# Editing a minibinder against a winged helix-turn-helix regulator

The starting design is an 87-residue minibinder that lays two helices against a winged helix-turn-helix transcriptional regulator from Oceanirhabdus seepicola. All structures and binding outcomes here are computed, not measured.

Target sequence: MLEVKCNVGVTQRLMQGKWKLAIMYFLADKTYRFGELHRAMPNIRQGYLTQQLRELEKDGIVHREVYKQVPPKVEYSLTPIGLEFVPVIEEMEKWGGKYVELLKQMDDNDKDV

Starting binder sequence: SNLEEEMQAEIAAIIRAAQRANRRAARRAARKVKRAEKNRGGKSDEEVKQDIMLIYLLLMQEMLDIGYEALLAIQAVKEKYEKKKKQ

Predicted complex (target, then binder):
């Protein structure tokens, strides 16, 4: 159980990791197998994707399901609390685009001066 | 007080460093977006939009990580100065 920190600080700690927002964004759309996630994010190394998924599973954000069939199937999805975070990710993506556009305009102005 | 002024100066330095790191990250993201829009390499409009969306998400993730490290540093400064006040 997390002690003492403000709710924003708790969220920031839980989401630390280069690919966690991206993983959650893809999982908001559908359940994925490992290979599907890796193909959606081709620049992530497989070992690091595994690590990020395990951290999200440990923190209760991602659910990992193993289907005992031949061949075995493993799928990843968001838990209920993970799904509740999706609107936050959507707003962050929108704001990030606005901020990038602002910086592009500022750089263009500096170049003209 | 002198101790309060010193504490606030250290906190301000941490915040300025985090702001610089955020701006650098966002400028890298802006260059990646420009390249993705210009050099499509045969990608569909939807594929380009998905690439750009990923760039924004990775930027937001990096800014979250920078912010968390700054938060921890500020908390450490506050704890340091609370000890100094009690001495």

The binder's first helix runs along the target from Tyr99 to Asp108, forming salt bridges through Arg27, Lys34 and Glu37. On its second helix, Tyr56, Leu57, Met60 and Leu64 cover a largely nonpolar target surface that includes Leu21, Tyr25, Met92, Trp95 and Gly96. Binder Gln61 hydrogen-bonds to the target backbone at Met15, Gly17, Lys20 and Leu21, in and around a short loop.

Each round edits the running best, initially this design, and is compared with it.

## Round 1: Gln50Tyr + Gln61Met

Is Gln50Tyr + Gln61Met deleterious to binding?

Result: Yes, it is predicted to be strongly deleterious.

Binder Gln50 only grazes target Phe26, whereas Gln61 is hydrogen-bonded into the loop. The variant cannot be placed reliably, so its contacts are unknown. Methionine lacks glutamine's amide, a plausible cause, though Tyr50 may contribute.

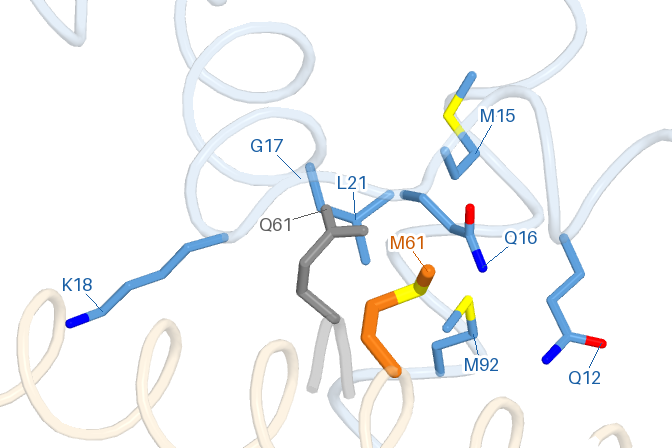
Gln61Met near target Met15, Gly17, Lys18 and Leu21, with the old side chain gray, the new one orange and target residues blue. In every panel, a dashed line is a polar contact in that particular model; the description keeps to bonds found in a majority of the models.

## Round 2: Met63Ile + Tyr68Asp + Gln75Glu

Would Met63Ile + Tyr68Asp + Gln75Glu be preferred over the running best?

Result: No, the running best is predicted to bind better.

Binder Met63 rests on target Trp95, and Tyr68 lies across target Gln12, Arg13 and Gln16; Gln75 has no lasting partner. The variant's position is uncertain. Aspartate probably cannot replace the ring's broad surface, even with an arginine nearby.

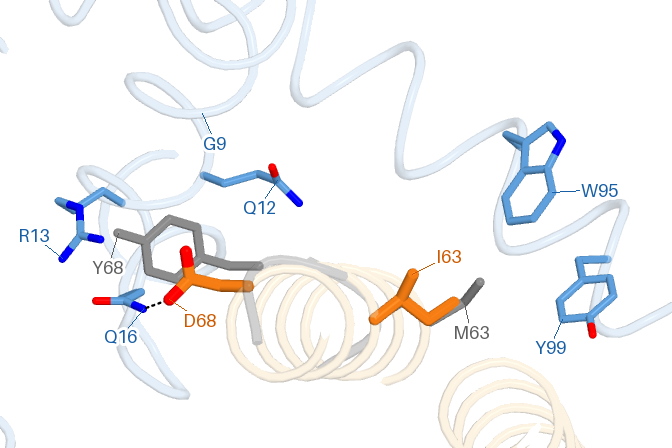
Tyr68Asp and Met63Ile with target Gln12, Arg13, Gln16 and Trp95.

## Round 3: Gln50His + Met60Arg

Does Gln50His + Met60Arg raise, lower or preserve binding?

Result: It lowers predicted binding sharply.

Binder Met60 nestles against target Met92, Trp95 and Gly96. No dependable arrangement emerges for the variant, but putting a charge into that nonpolar patch seems likelier to matter than changing the light contact between binder position 50 and target Phe26.

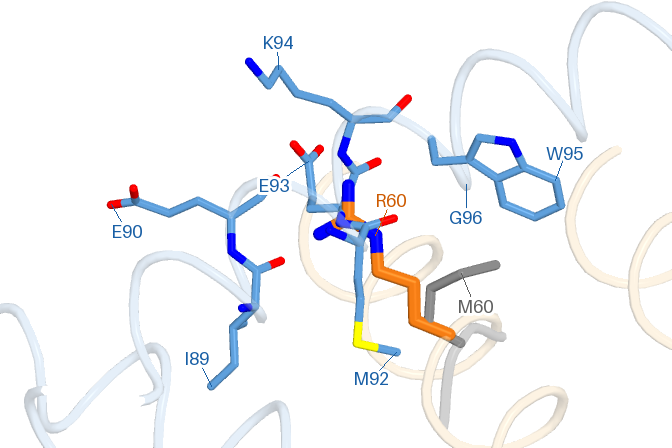
Met60Arg near target Met92, Trp95 and Gly96, with the variant laid onto the earlier design's pose.

## Round 4: Lys34Glu + Gln61Tyr + Tyr68Glu

What is the binding outcome of Lys34Glu + Gln61Tyr + Tyr68Glu?

Result: A large predicted reduction.

The binder gives up the lysine that pairs with target Asp108, the amide that grips the loop, and the ring beside target Arg13. Glu34 could also repel Asp108. With no trustworthy model of this complex, these possible costs cannot be separated.

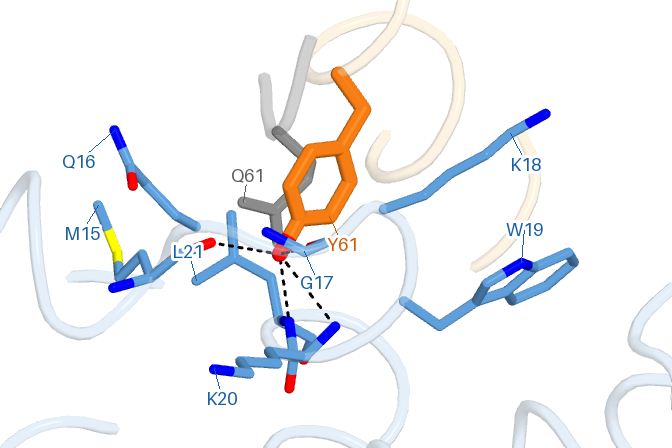
Gln61Tyr beside the target stretch from Met15 to Leu21.

## Round 5: Ala29Leu + Gln61Tyr

Is Ala29Leu + Gln61Tyr deleterious to binding?

Result: Yes, the prediction is for weaker binding.

Binder Ala29 only brushes target Val100, and the variant's placement is too uncertain to show whether leucine reaches further. Tyrosine at binder position 61 is probably too bulky to reproduce glutamine's backbone hydrogen bonds.

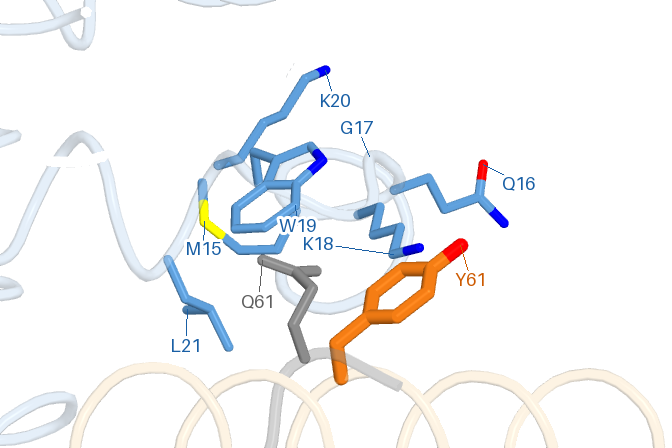
Gln61Tyr with target Met15, Gly17, Lys20 and Leu21.

## Round 6: Ala30Glu + Tyr68Val

Would Ala30Glu + Tyr68Val be preferred over the running best?

Result: No, the prediction favors the running best.

Binder Ala30 sits just within reach of target Val100 and Lys104. Glutamate might pair with the lysine but would put a charge beside the valine, while binder Val68 offers much less surface than tyrosine. Both are inferences, since the variant finds no clear position.

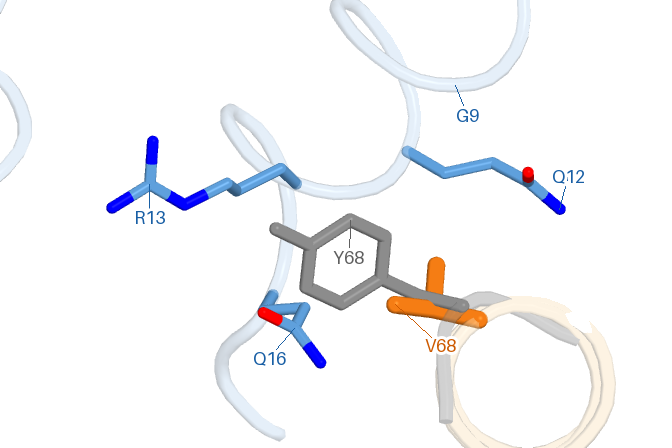
Tyr68Val with target Gly9, Gln12, Arg13 and Gln16.

## Round 7: Gln50Tyr + Met60Leu + Asp65Ser

Does Gln50Tyr + Met60Leu + Asp65Ser raise, lower or preserve binding?

Result: It is expected to lower it.

Leucine keeps binder position 60 nonpolar, but its branched shape may fit target Met92 and Trp95 less well. Ser65 shortens the side chain touching target Gln16, and Tyr50 adds bulk near target Phe26. The modelled complex is too doubtful to single out a cause.

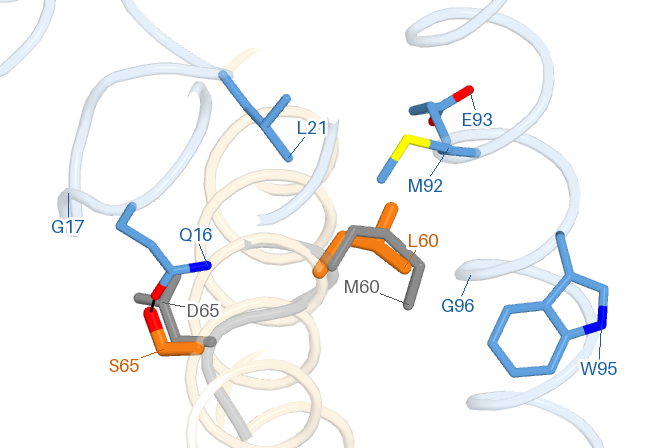
Met60Leu and Asp65Ser with target Gln16, Gly17, Met92 and Trp95.

## Round 8: Ala30Val + Asp65Asn

What is the binding outcome of Ala30Val + Asp65Asn?

Result: A large predicted improvement, and both edits are carried forward.

Binder Val30 settles against target Val100, Leu103 and Lys104, apparently filling space that alanine left open. Binder Asp65 leaned on target Gln16; Asn65, whose amide can donate a hydrogen bond, now bonds to the backbone of target Gly17. Either edit could drive the gain, which comes despite binder Lys34 losing its salt bridge to target Asp108.

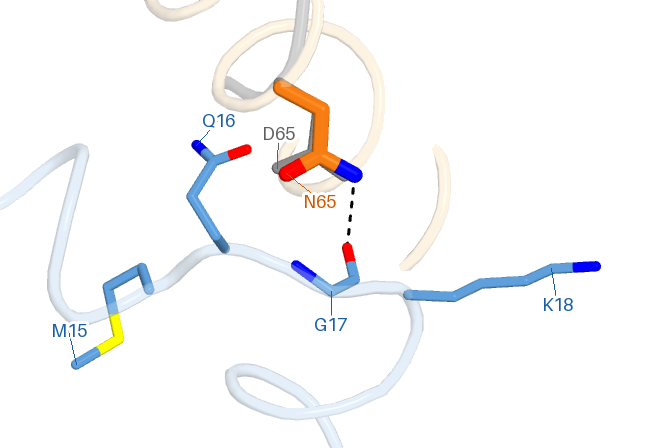
Asp65Asn with target Met15, Gln16, Gly17 and Lys18.

## Round 9: Ala26Gly + Arg27Phe + Glu79Asp

Is Ala26Gly + Arg27Phe + Glu79Asp deleterious to binding?

Result: No, it is predicted to be advantageous, and all three edits are kept.

Binder Arg27 has no stable partner in the running best, whereas Phe27 lies against target Leu103, a natural nonpolar match. Gly26 loosens the contact with target Tyr99, and Asp79 just reaches target Leu2. Binder Leu72 also meets Leu2, and Lys34 forms salt bridges with target Asp107 and Asp108, so the ring may be only part of the explanation.

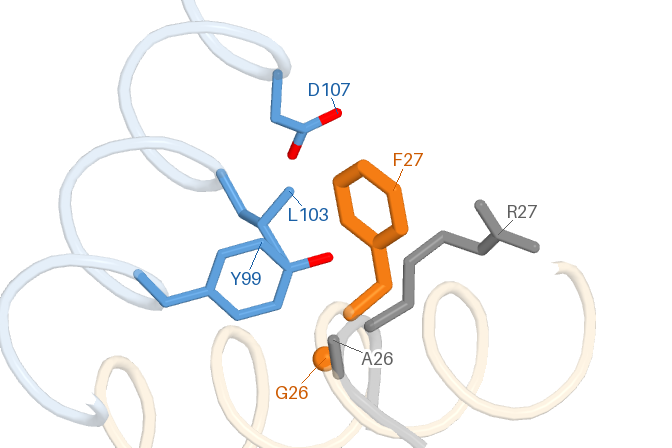
Arg27Phe and Ala26Gly with target Tyr99, Leu103 and Asp107.

## Round 10: Met60Val + Gln61Leu + Ala76Phe

Would Met60Val + Gln61Leu + Ala76Phe be preferred over the running best?

Result: No, the running best is predicted to bind far better.

Binder Leu61 still touches target Lys18 and Leu21, but the backbone hydrogen bonds are gone. Val60 no longer reaches target Gly96, and Phe76 merely skims target Leu2. Neighboring binder leucines gain some contacts and lose others. Nonpolar contact seems a poor substitute for the amide's bonds.

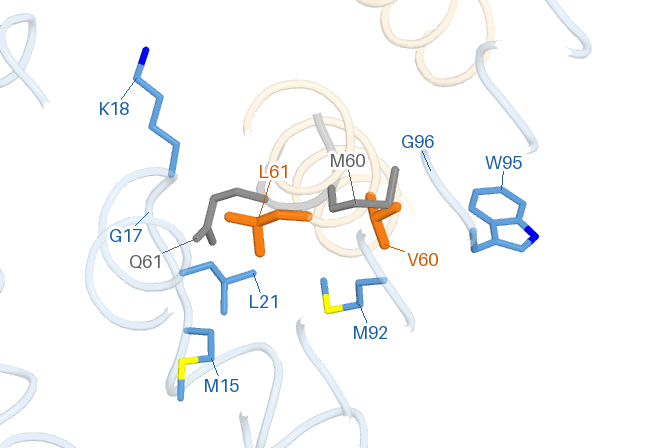
Gln61Leu and Met60Val with target Gly17, Lys18, Leu21, Met92 and Trp95.

## Round 11: Phe27Met + Leu54Phe + Ala76Glu

Does Phe27Met + Leu54Phe + Ala76Glu raise, lower or preserve binding?

Result: It preserves predicted binding, and the running best stays.

Binder Met27 keeps the contact with target Leu103 and reaches Asp107. Phe54 fits against target Trp19, Ala22 and Met41, where leucine made only glancing contacts, and Glu76 finds no partner. The contacts do not explain why the extra coverage brings no gain.

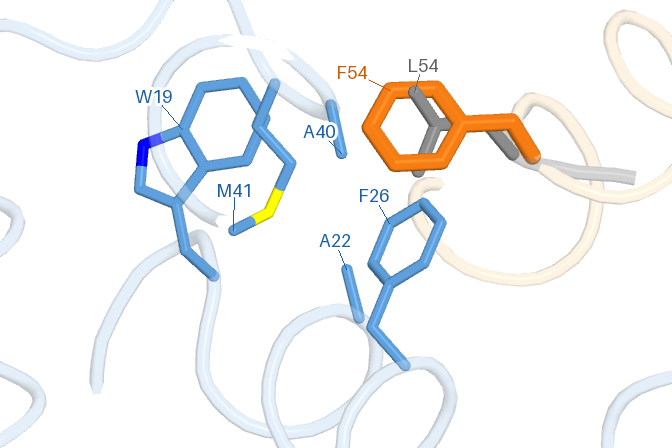
Leu54Phe with target Trp19, Ala22, Phe26 and Met41.

## Round 12: Gln50Met + Gln61Asn

What is the binding outcome of Gln50Met + Gln61Asn?

Result: A predicted improvement, and both edits join the running best.

Binder Met50 rests on target Phe26, which glutamine was no longer reliably touching. Asn61 is shorter than glutamine but keeps the amide and the same backbone partners. Binder Leu58, Leu64 and Asn65 gain contacts with target Lys18, Met15 and Gln16, respectively. The shorter amide may let the helix sit more snugly, though Met50 could equally account for the gain.

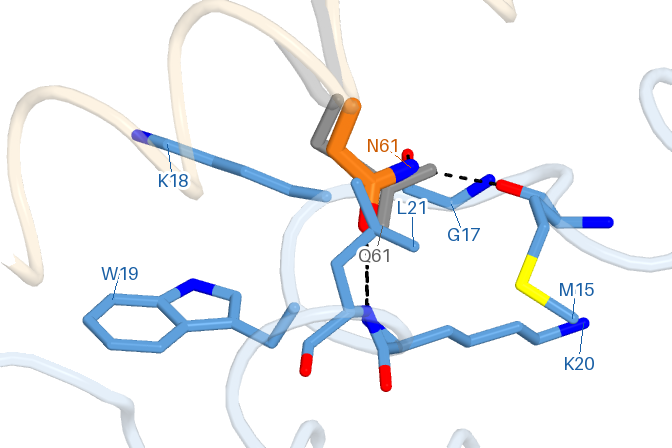
Gln61Asn with target Met15, Gly17, Lys18, Lys20 and Leu21.

## Round 13: Tyr56Val + Met60Tyr

Is Tyr56Val + Met60Tyr deleterious to binding?

Result: Yes, severely so in the prediction.

Binder Tyr56 spans target Glu93, Gly96, Gly97 and Val100; valine falls short of Val100. Binder Tyr60 trades contact with target Gly96 for Leu21, which binder Leu64 no longer touches. The likely problem is too little bulk over the glycines, too much beside Leu21, or both.

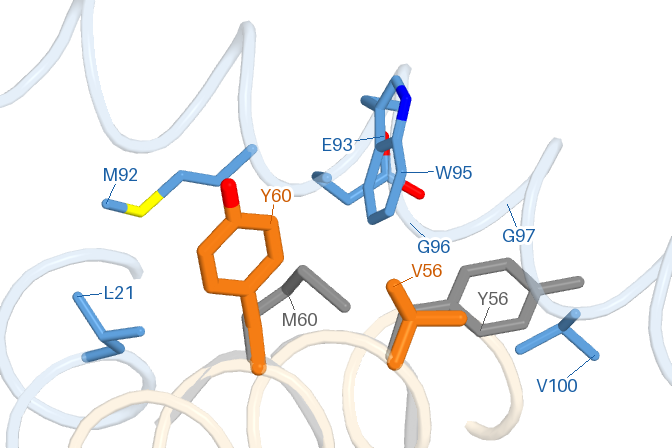
Tyr56Val and Met60Tyr with target Leu21, Met92, Trp95, Gly96 and Val100.

## Round 14: Asn2Glu + Gln19Met + Lys34Arg

Would Asn2Glu + Gln19Met + Lys34Arg be preferred over the running best?

Result: No, neither is predicted to bind better, so the edits are dropped.

Binder positions 2 and 19 make no sustained target contact before or after. Arg34 does what lysine did: it leans on target Lys104, pairs with Asp107 and Asp108, and sits near the like charge of Lys111.

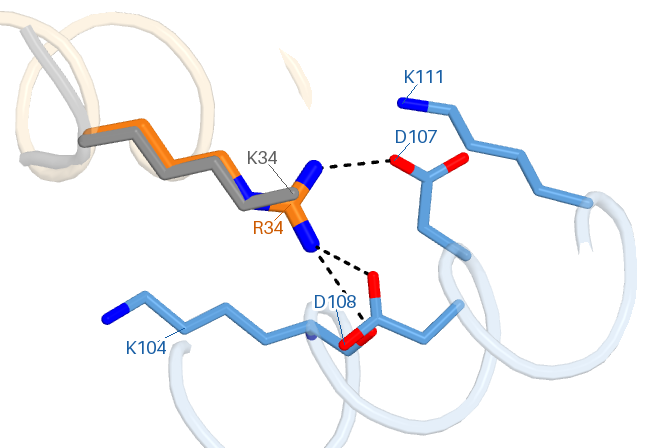
Lys34Arg with target Lys104, Asp107, Asp108 and Lys111.

## Round 15: Lys34Arg + Met53Lys

Does Lys34Arg + Met53Lys raise, lower or preserve binding?

Result: It is expected to preserve it, leaving the running best in place.

Binder Arg34 again keeps lysine's salt bridges. Binder Met53 lies against target Tyr25 and Glu93; Lys53 still touches Glu93 and hydrogen-bonds to Tyr25. This looks like an even exchange of nonpolar for polar contact.

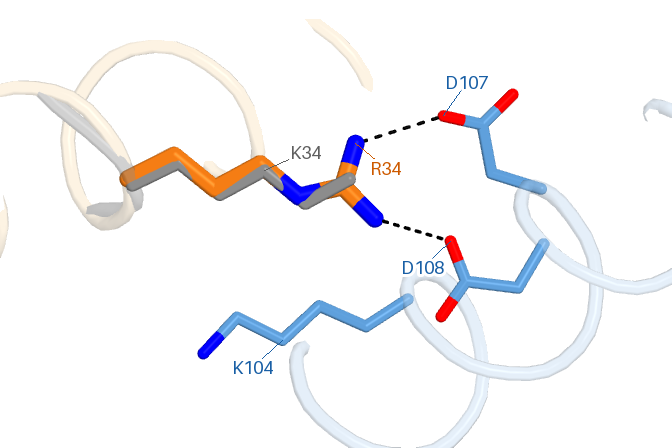
Lys34Arg with target Lys104, Asp107 and Asp108.

## Round 16: Glu5Arg + Lys34Arg

What is the binding outcome of Glu5Arg + Lys34Arg?

Result: No meaningful shift is predicted, and neither edit is kept.

The charge reversal at binder position 5 is outside the interface, and Arg34 retains lysine's partners. Binder Leu58 loses contact with target Lys18 at no evident cost.

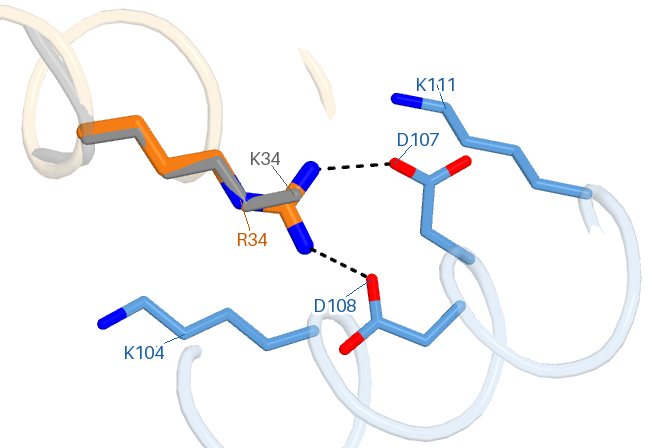
Lys34Arg among target Lys104, Asp107, Asp108 and Lys111.

## Round 17: Ala17Lys + Met53Lys

Is Ala17Lys + Met53Lys deleterious to binding?

Result: No, it is predicted to be neutral, and the running best stands.

Binder position 17 does not engage the target with either side chain. Lys53 keeps methionine's contacts with target Tyr25 and Glu93 and adds a hydrogen bond to Tyr25. That bond brings no evident gain, perhaps because the lysine must shed water to make it.

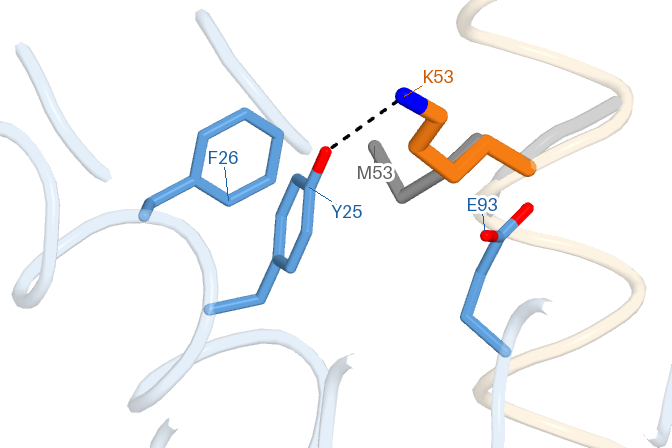
Met53Lys with target Tyr25, Phe26 and Glu93.

## Round 18: Asn61His + Tyr68Gln

Would Asn61His + Tyr68Gln be preferred over the running best?

Result: No, the running best has much stronger predicted binding.

Of asparagine's backbone partners, binder His61 keeps only target Gly17. Gln68 hydrogen-bonds to target Gln12 but gives up Arg13 and Gln16. Binder Leu64 also loses target Met15 and Leu21, and Lys34 loses Asp108. Despite some new contacts elsewhere, polarity alone seems insufficient to replace the amide at 61 or the ring at 68.

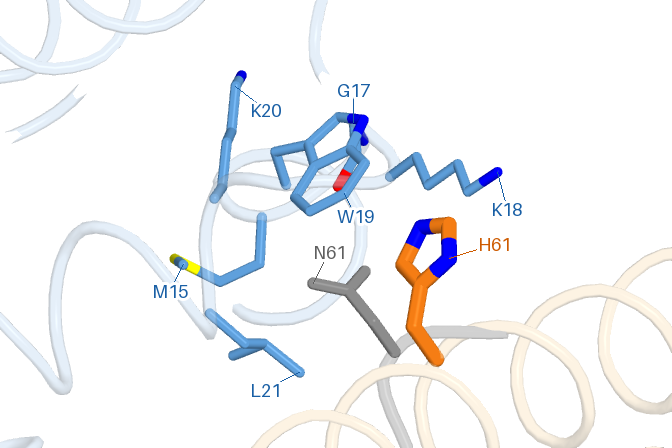
Asn61His with target Met15, Gly17, Lys18, Lys20 and Leu21.

## The overall best design

The best design comes from round 12 and carries Ala26Gly + Arg27Phe + Ala30Val + Gln50Met + Gln61Asn + Asp65Asn + Glu79Asp. It is predicted to bind far better than the start, and its interface is modelled with confidence.

Final binder sequence: SNLEEEMQAEIAAIIRAAQRANRRAGFRAVRKVKRAEKNRGGKSDEEVKMDIMLIYLLLMNEMLNIGYEALLAIQAVKDKYEKKKKQ

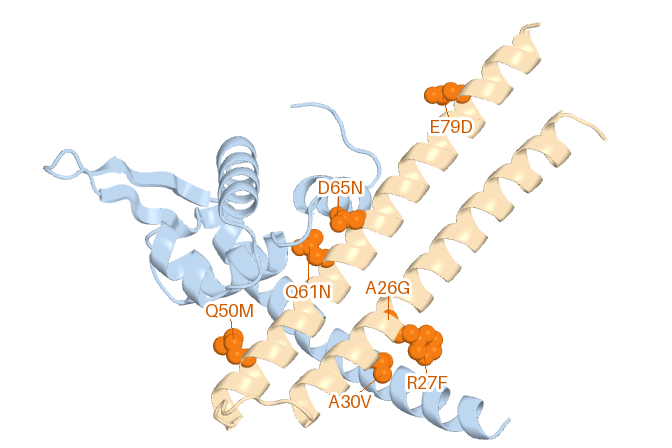
The whole final complex, with the target pale blue, the binder pale orange and side chains that differ from the start as orange spheres.

## What this target wants from a binder

Because edits came in groups, these preferences are inferred. The predictions favor an amide at binder position 61, asparagine or glutamine, bonded to the backbone of target Met15, Gly17, Lys20 and Leu21. They also favor Asn65 nearby, bonded to target Gln16 and Gly17.

Around these amides, the favored binder has Met60 against target Met92 and Trp95, Tyr56 over Gly96 and Gly97, and Tyr68 across Gln12, Arg13 and Gln16, supported by its own Leu57, Leu58 and Leu64. Toward the edges, nonpolar side chains suit: Val30 against target Val100, Phe27 or methionine against Leu103, and Met50 against Phe26.

Binder position 34 takes lysine or arginine opposite target Asp107 and Asp108, while binder Glu37 pairs with target Lys104. Position 53 accepts methionine or lysine.

The predictions argue against nonpolar or aromatic residues at binder position 61, charged, branched or aromatic replacements for Met60, and smaller side chains in place of Tyr56 or Tyr68. Glutamate at 30 or 34 appears only in designs with weaker predicted binding, and edits away from the interface show no clear benefit.